Biochemist: The target is a DUF3006 domain-containing protein from Coriobacteriales: MRGIVDRIEEGYAVVEHDDLTFSDIPLRELSPEIAQGDCIHLVDGRWTIDRNRTESRKRHITEKMRQLFRES

The starting binder is: QRELLGKIPSREAYEAFLENLEDFIRELLSRGERPAAEVVADALAKSEMGTARSAVRLFLEAYDELKRRGANPEILDRHYRRFLEEMGLQ

In silico complex, binder last:
Amino acid sequence: MRGIVDRIEEGYAVVEHDDLTFSDIPLRELSPEIAQGDCIHLVDGRWTIDRNRTESRKRHITEKMRQLFRES
Amino acid sequence: QRELLGKIPSREAYEAFLENLEDFIRELLSRGERPAAEVVADALAKSEMGTARSAVRLFLEAYDELKRRGANPEILDRHYRRFLEEMGLQ
């Protein structure tokens, strides 16, 4: 199971999953550096930041913007 | 009605929404409206970096900003109508 952090509330993160459902995950169950936009996934029953996926999404968006604005 | 706009009905609808934003940007650029295209591009980037839940809000903010700037109303109306169809709101 995996998700994307929508926002941080007092004591929990609101996370959107691939099926577009939401979970409130207590911050004590997440990495202390968790932030909005981070991709997370379960590893051995613990939520872990998927840094490769997080960076891959950013790179994809950046390249798409470059392509849209480079060509006319 | 705004409450319903905050929800993406399916993964397929979200993919179509992203394609609509790309097409919106391309059409604005083809008409020489680069500042307007940049407003939509910011919304697309934020939508793809964030959750689908926030996508409707970001699009509506971009749409409202373009209306305030006097961007081409025919282009704006076409892509707004397409958005409503993809979200099942029309």
């Amino acid at each position: 199971m995996r998700g994307i952090v929508d926002r941080i509330e007092e004591g929990y993160a609101v996370v959107e999953h691939d099926d577009l459902t939401f979970s409130d995950i207590p911050l004590r169950e997440l990495s202390p550096e968790i932030a909005q936009g981070d991709c997370i996934h379960l590893v051995d029953g613990r939520w872990t930041i998927d840094r490769n996926r997080t960076e891959s999404r950013k790179r994809h968006i950046t390249e798409k913007m470059r392509q849209l604005f480079r060509e006319s | 009605q705004r409450e319903l706009l905050g929800k993406i009905p399916s993964r397929e609808a979200y993919e179509a929404f992203l394609e609509n934003l790309e097409d919106f940007i391309r059409e604005l650029l083809s008409r020489g409206e680069r500042p307007a295209a940049e407003v939509v591009a910011d919304a697309l980037a934020k939508s793809e970096m964030g959750t689908a839940r926030s996508a409707v809000r970001l699009f509506l903010e971009a749409y409202d900003e373009l209306k305030r700037r006097g961007a081409n109303p025919e282009i704006l109306d076409r892509h707004y109508r397409r958005f409503l169809e993809e979200m099942g709101l029309q």

Structural biologist: All structures and effects on binding here come from computer prediction, not laboratory measurement.

Biochemist: Arg34, in the binder's second helix, rests against target Phe69. Which way would Arg34Lys move binding?

Structural biologist: It is predicted to stay about level. Lysine keeps the contact, probably because it offers a similar hydrocarbon stem. The starting design remains the incumbent.

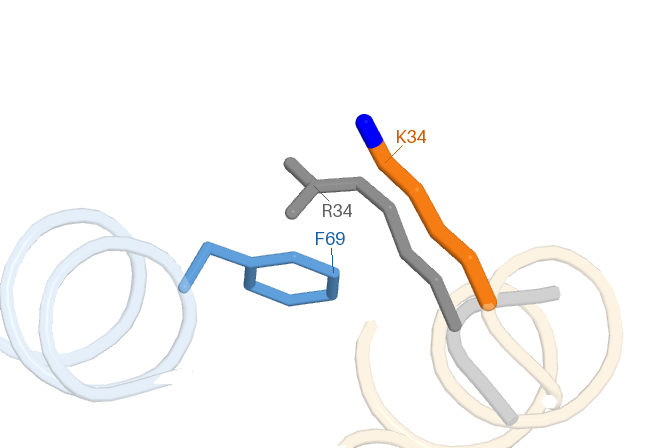
Arg34Lys beside target Phe69, with the old side chain gray, the new one orange and target residues blue. Each close-up shows one of several predicted models, with close polar atoms joined by dashes; the text counts only contacts that most of the models share.

Biochemist: Binder Arg26, in helix 1, touches target Leu68, and Ala41, in helix 2, touches Phe69. Verdict on Arg26Ala with Ala41Leu?

Structural biologist: Strongly detrimental, by prediction. Ala26 loses its contact. Leu41 reaches target Met65 as well as Phe69, but binder Ile25 and Ala37 lose Phe69, suggesting crowding. Either substitution could be responsible.

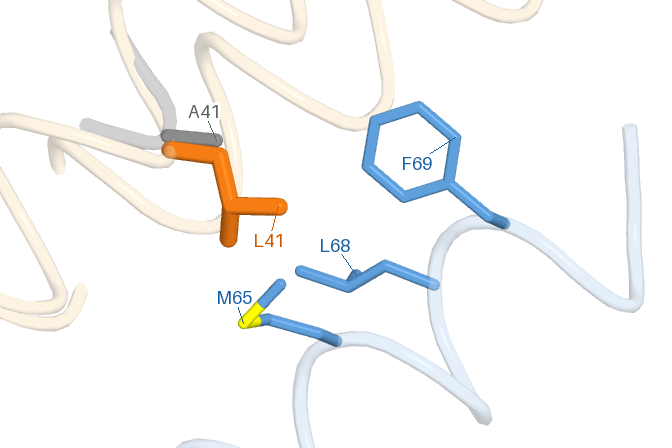
Ala41Leu with target Met65, Leu68 and Phe69.

Biochemist: Binder Met49, ending helix 2, meets target Lys58 and Ile61, while Leu58, in helix 3, has no steady contact. How would a version with Met49Leu and Leu58His compare?

Structural biologist: Its predicted affinity is higher, making it the incumbent. Leu49 keeps both partners and adds a backbone hydrogen bond to target Arg57, while His58 stays off the interface. Binder Glu22 gains Leu68 and Ala41 gains Met65, though Arg53 loses its salt bridge to Asp6. Leucine may fit more snugly, but its effect isn't isolated.

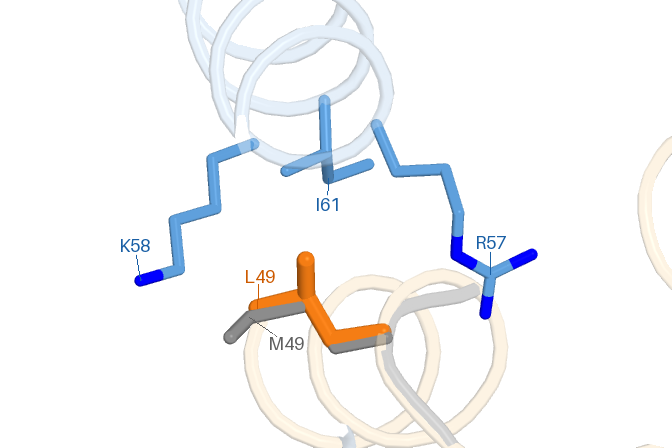
Met49Leu with target Arg57, Lys58 and Ile61.

Biochemist: Binder Thr51, in a loop, lies against target strand residues Ile4, Asp6 and Glu16, hydrogen-bonding to Asp6. Where would Thr51His take binding?

Structural biologist: Sharply downward in the prediction, with no reliable bound arrangement. The ring is probably too large for a spot suited to a small hydroxyl.

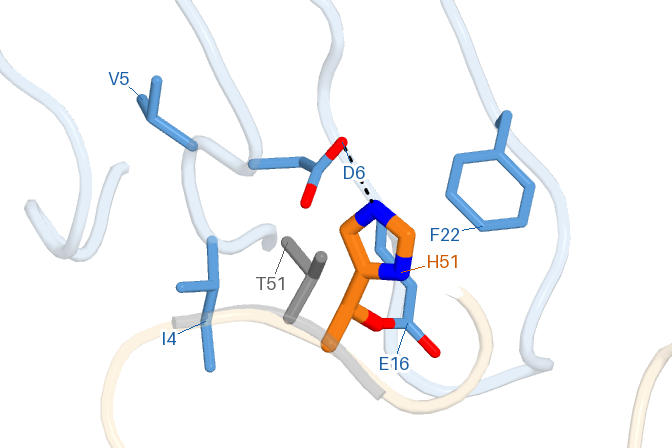
Thr51His with target Ile4, Asp6 and Glu16.

Biochemist: Binder Ala37, in helix 2, touches target Phe69. Arg53, in helix 3, lies against Phe22, near Arg7, with a backbone hydrogen bond to Glu16. Your verdict on Ala37Ser plus Arg53Ala?

Structural biologist: Predicted to be very harmful, and the binder cannot be placed confidently. Serine adds polarity to a hydrophobic patch and alanine removes the long side chain covering Phe22, so both are suspects.

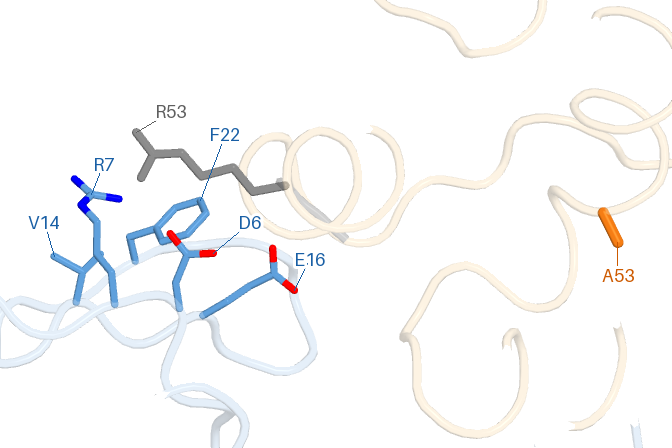
Arg53Ala, laid onto the earlier design's pose, with target Asp6, Arg7, Glu16 and Phe22.

Biochemist: Binder Ala52, in helix 3, hydrogen-bonds to target Glu16 through its backbone. Imagine changing only that, Ala52Ser.

Structural biologist: Expected affinity is lower. Serine keeps that bond and adds another to Glu16, so the contacts don't explain it. Perhaps the new bond fails to repay the cost of stripping water from the hydroxyl.

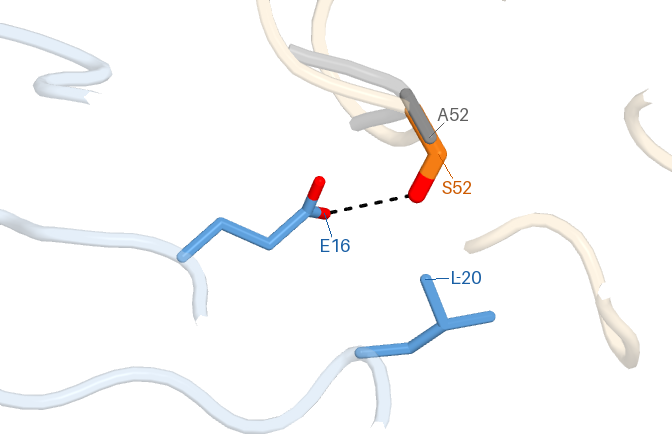
Ala52Ser with target Glu16 and Leu20.

Biochemist: Binder Glu86, in helix 4, has no steady target contact. Would Glu86Ile move binding at all?

Structural biologist: Upward, by prediction, so this becomes the incumbent. Ile86 also stays off the target, but binder Arg53 regains its salt bridge to Asp6. Any influence is presumably indirect.

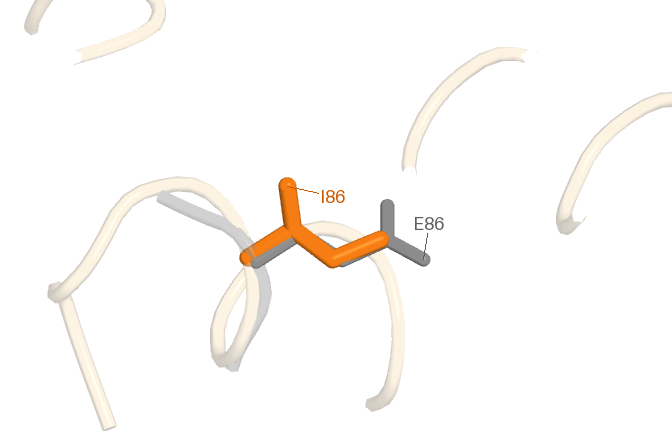
Glu86Ile, with no target residue close enough to draw.

Biochemist: Binder Pro9, in a loop, grazes target Leu20, and Arg11, in helix 1, touches Asp18. How do you judge Pro9Gly with Arg11Lys?

Structural biologist: Detrimental to predicted binding. Lys11 loses Asp18, and both new residues only brush Leu20. Lysine may lack the reach, or glycine may loosen the loop.

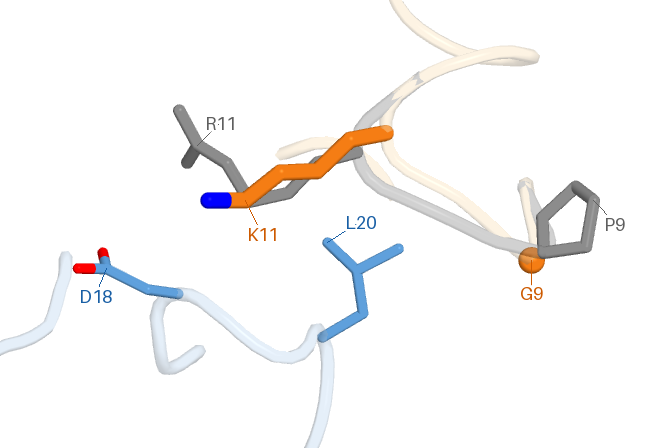
Arg11Lys and Pro9Gly with target Asp18 and Leu20.

Biochemist: Binder Ser10, in that loop, skims target Leu20, while Leu29, in helix 1, contacts Phe69 and Ser72. How would Ser10Thr with Leu29Pro compare?

Structural biologist: Far lower modelled affinity. Thr10 still skims Leu20, but Pro29 hardly reaches Phe69, and binder Arg34 loses it. Proline disrupts helices, making it the likelier cause.

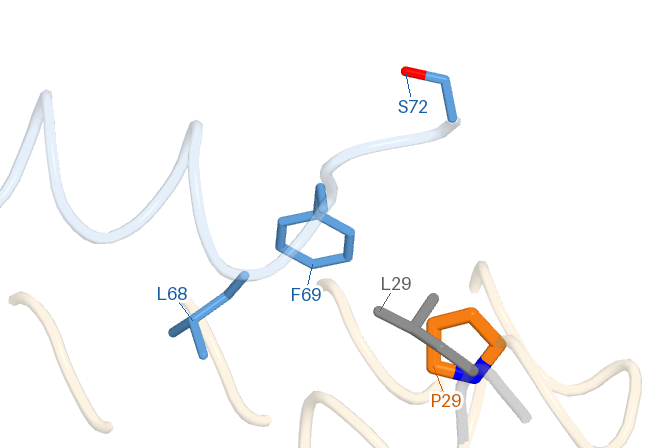
Leu29Pro with target Leu68, Phe69 and Ser72.

Biochemist: Binder Ser10 is near target Leu20, and Arg53 pairs with Asp6. Which direction for Ser10Leu plus Arg53Lys?

Structural biologist: Steeply down, the prediction says. Leu10 has no lasting contact. Lys53 retains Phe22 and the backbone bond to Glu16, but lacks the salt bridge. Positive charge alone may not replace arginine's shape, though Leu10 could contribute.

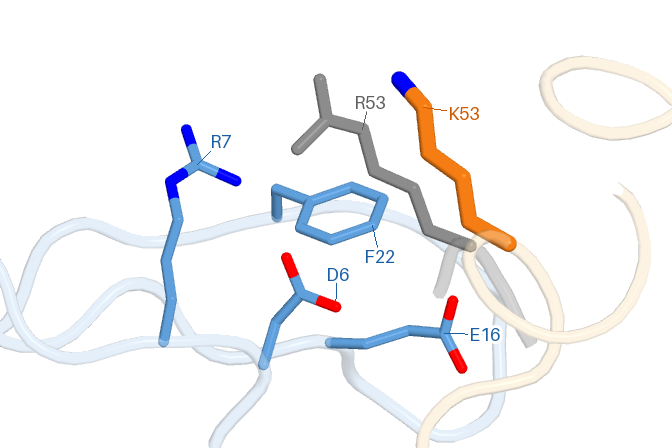
Arg53Lys with target Asp6, Arg7, Glu16 and Phe22.

Biochemist: Binder Ile25, in helix 1, touches target Phe69, and Ala41 touches Met65 and Phe69. Verdict on Ile25Phe with Ala41Tyr?

Structural biologist: Severely detrimental, as modelled. Phe25 adds target Leu68 and Ser72, and Tyr41 hydrogen-bonds to the Met65 backbone. Yet binder Leu29 and Ala37 lose Phe69, and Glu22 no longer lies against Lys64. The rings probably displace their neighbors.

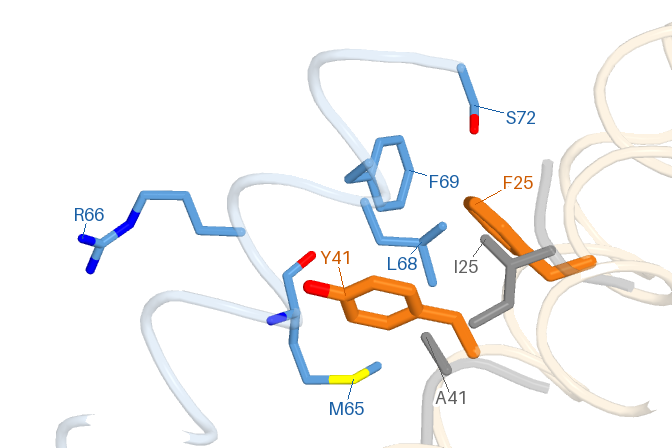
Ala41Tyr and Ile25Phe with target Met65, Leu68, Phe69 and Ser72.

Biochemist: Binder Arg11 touches target Asp18, and Leu49 sits against Arg57, Lys58 and Ile61. Suppose we have Arg11Phe and Leu49Gly?

Structural biologist: Predicted affinity is lower. Phe11 merely brushes Leu20, Gly49 only grazes Gly37, Arg57 and Ile61, and binder Ala41 loses Met65. Both positions give up contacts, and either loss could matter.

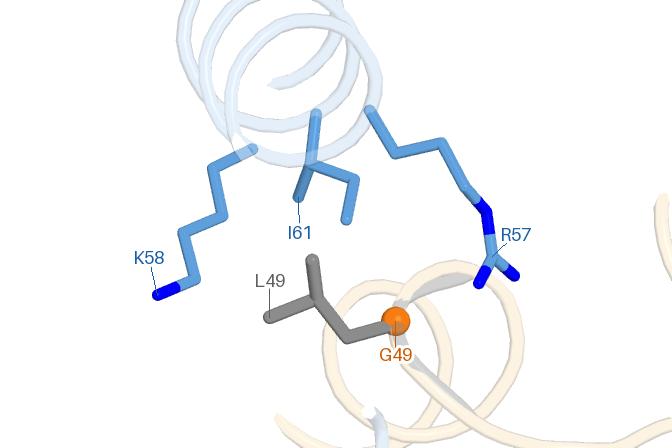
Leu49Gly with target Arg57, Lys58 and Ile61.

Biochemist: Binder Glu48, in helix 2, touches target Ile61, forms a salt bridge with Lys64 and has a backbone bond to Arg57. Thr51 hydrogen-bonds to Asp6. Which way with Glu48Tyr and Thr51Ser?

Structural biologist: Predicted binding goes up, giving a new incumbent. Tyr48 gives up the salt bridge but keeps its backbone bond and lies along Arg57, His60 and Ile61. Ser51 loses Ile4 but preserves the Asp6 bond. Binder residues 49 and 50 lose their backbone bonds to Arg57. The ring's broad contact may outweigh these losses, though neither substitution is assessed alone.

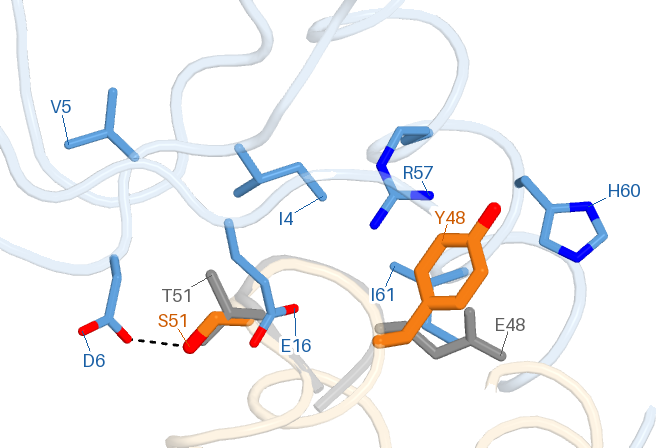
Glu48Tyr and Thr51Ser with target Asp6, Glu16, Arg57, His60 and Ile61.

Biochemist: Binder Leu49 contacts target Arg57, Lys58 and Ile61, and Ser51 bonds to Asp6. What's the verdict on Leu49Phe with Ser51Asp?

Structural biologist: Highly unfavorable in the prediction. Phe49 contacts Gly37 and Ile61 instead, and Asp51 puts negative charge beside Asp6. Binder Ala52 loses its Glu16 bond, Arg11 loses Asp18, and Tyr48 stops lying along Arg57. Repulsion is plausible, perhaps compounded by the bulkier ring.

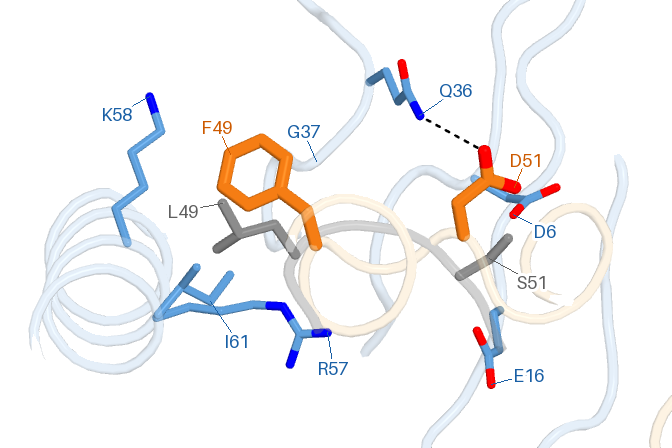
Leu49Phe and Ser51Asp with target Asp6, Glu16, Gly37 and Ile61.

Biochemist: Binder Leu44, in helix 2, touches target Met65, while Arg53 engages Asp6 and Phe22. How would Leu44Phe with Arg53Glu compare?

Structural biologist: Much lower expected affinity. Phe44 adds Ile61 and Lys64, but binder Ala41 loses Met65. Glu53 replaces the salt bridge with a like charge near Asp6, probably a cost, though Phe44 may share the blame.

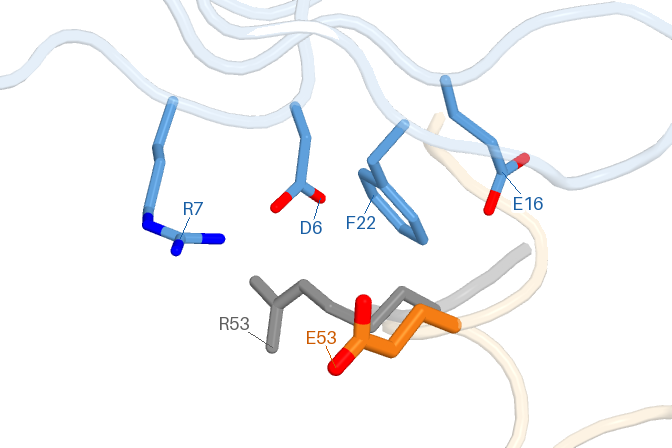
Arg53Glu with target Asp6, Arg7, Glu16 and Phe22.

Biochemist: Binder Glu22, in helix 1, pairs with target Lys64 and touches Leu68. Ile25 contacts Leu68 and Phe69. Where do Glu22Gln and Ile25Asn take binding?

Structural biologist: Far downward, by prediction, leaving no trustworthy placement. Neutralizing the charge and putting an amide into a hydrophobic patch could each hurt.

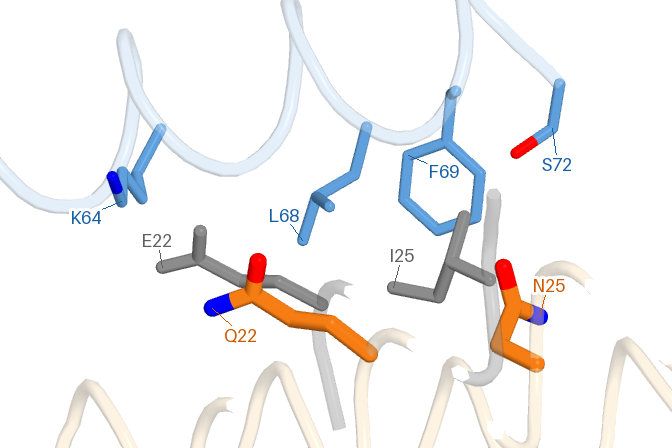
Glu22Gln and Ile25Asn with target Lys64, Leu68 and Phe69.

Biochemist: Binder Leu49 lies against target Arg57, Lys58 and Ile61, and Arg53 pairs with Asp6. Verdict on Leu49Ile with Arg53Gln?

Structural biologist: Strongly detrimental, as computed. Ile49 makes only glancing contacts, and Gln53 keeps Phe22 but loses Asp6. Binder Gly50 regains its backbone bond to Arg57, while Tyr48 stops lying along that residue. Altered branching and lost charge may both count.

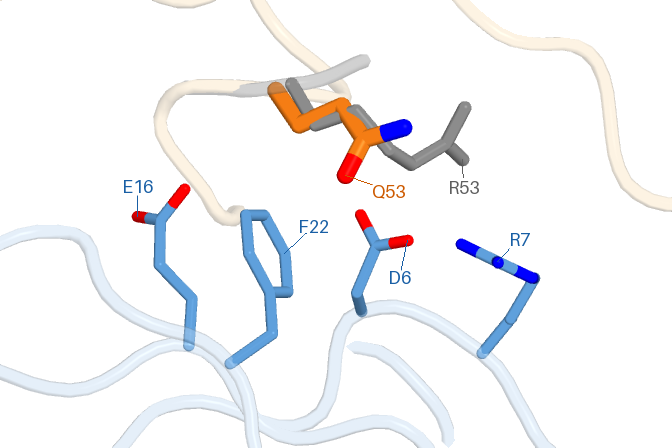
Arg53Gln with target Asp6, Arg7, Glu16 and Phe22.

Biochemist: Which design is best overall?

Structural biologist: The one carrying Glu48Tyr, Met49Leu, Thr51Ser, Leu58His and Glu86Ile. Its interface is confidently modelled, and it is predicted to bind far better than the start: QRELLGKIPSREAYEAFLENLEDFIRELLSRGERPAAEVVADALAKSYLGSARSAVRHFLEAYDELKRRGANPEILDRHYRRFLEIMGLQ

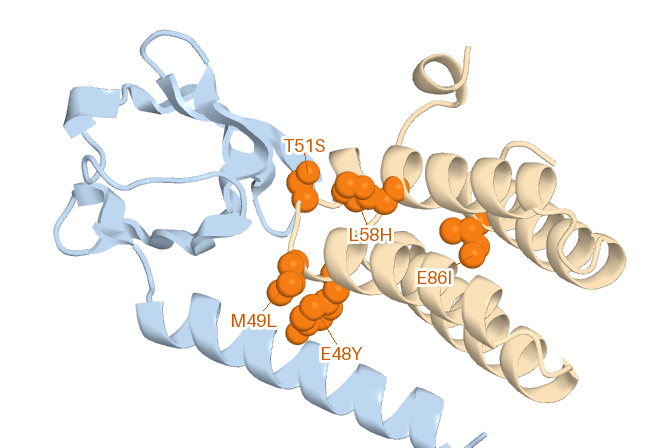
The final complex, with the target pale blue, the binder pale orange and side chains that differ from the start as orange spheres.

Biochemist: What does this target want from a binder?

Structural biologist: The predictions favor a close hydrophobic fit around target Met65, Leu68 and Phe69, using binder Ile25, Leu29 and Leu44, with small alanines at 37 and 41. Position 34 accepts arginine or lysine. Along that helical surface, they favor binder Glu22 opposite Lys64, and Tyr48 and Leu49 around Arg57 and Ile61.

At the target's strands, they favor a small hydroxyl at binder position 51 for Asp6, alanine at 52 with its backbone bonded to Glu16, and arginine at 53 for Asp6 and Phe22. Binder Arg11 holds Asp18.

They disfavor extra bulk or polarity around target Phe69, proline at binder position 29, histidine at 51, and acidic side chains near target Asp6. Many of these preferences rest on paired substitutions, so their individual weights are uncertain.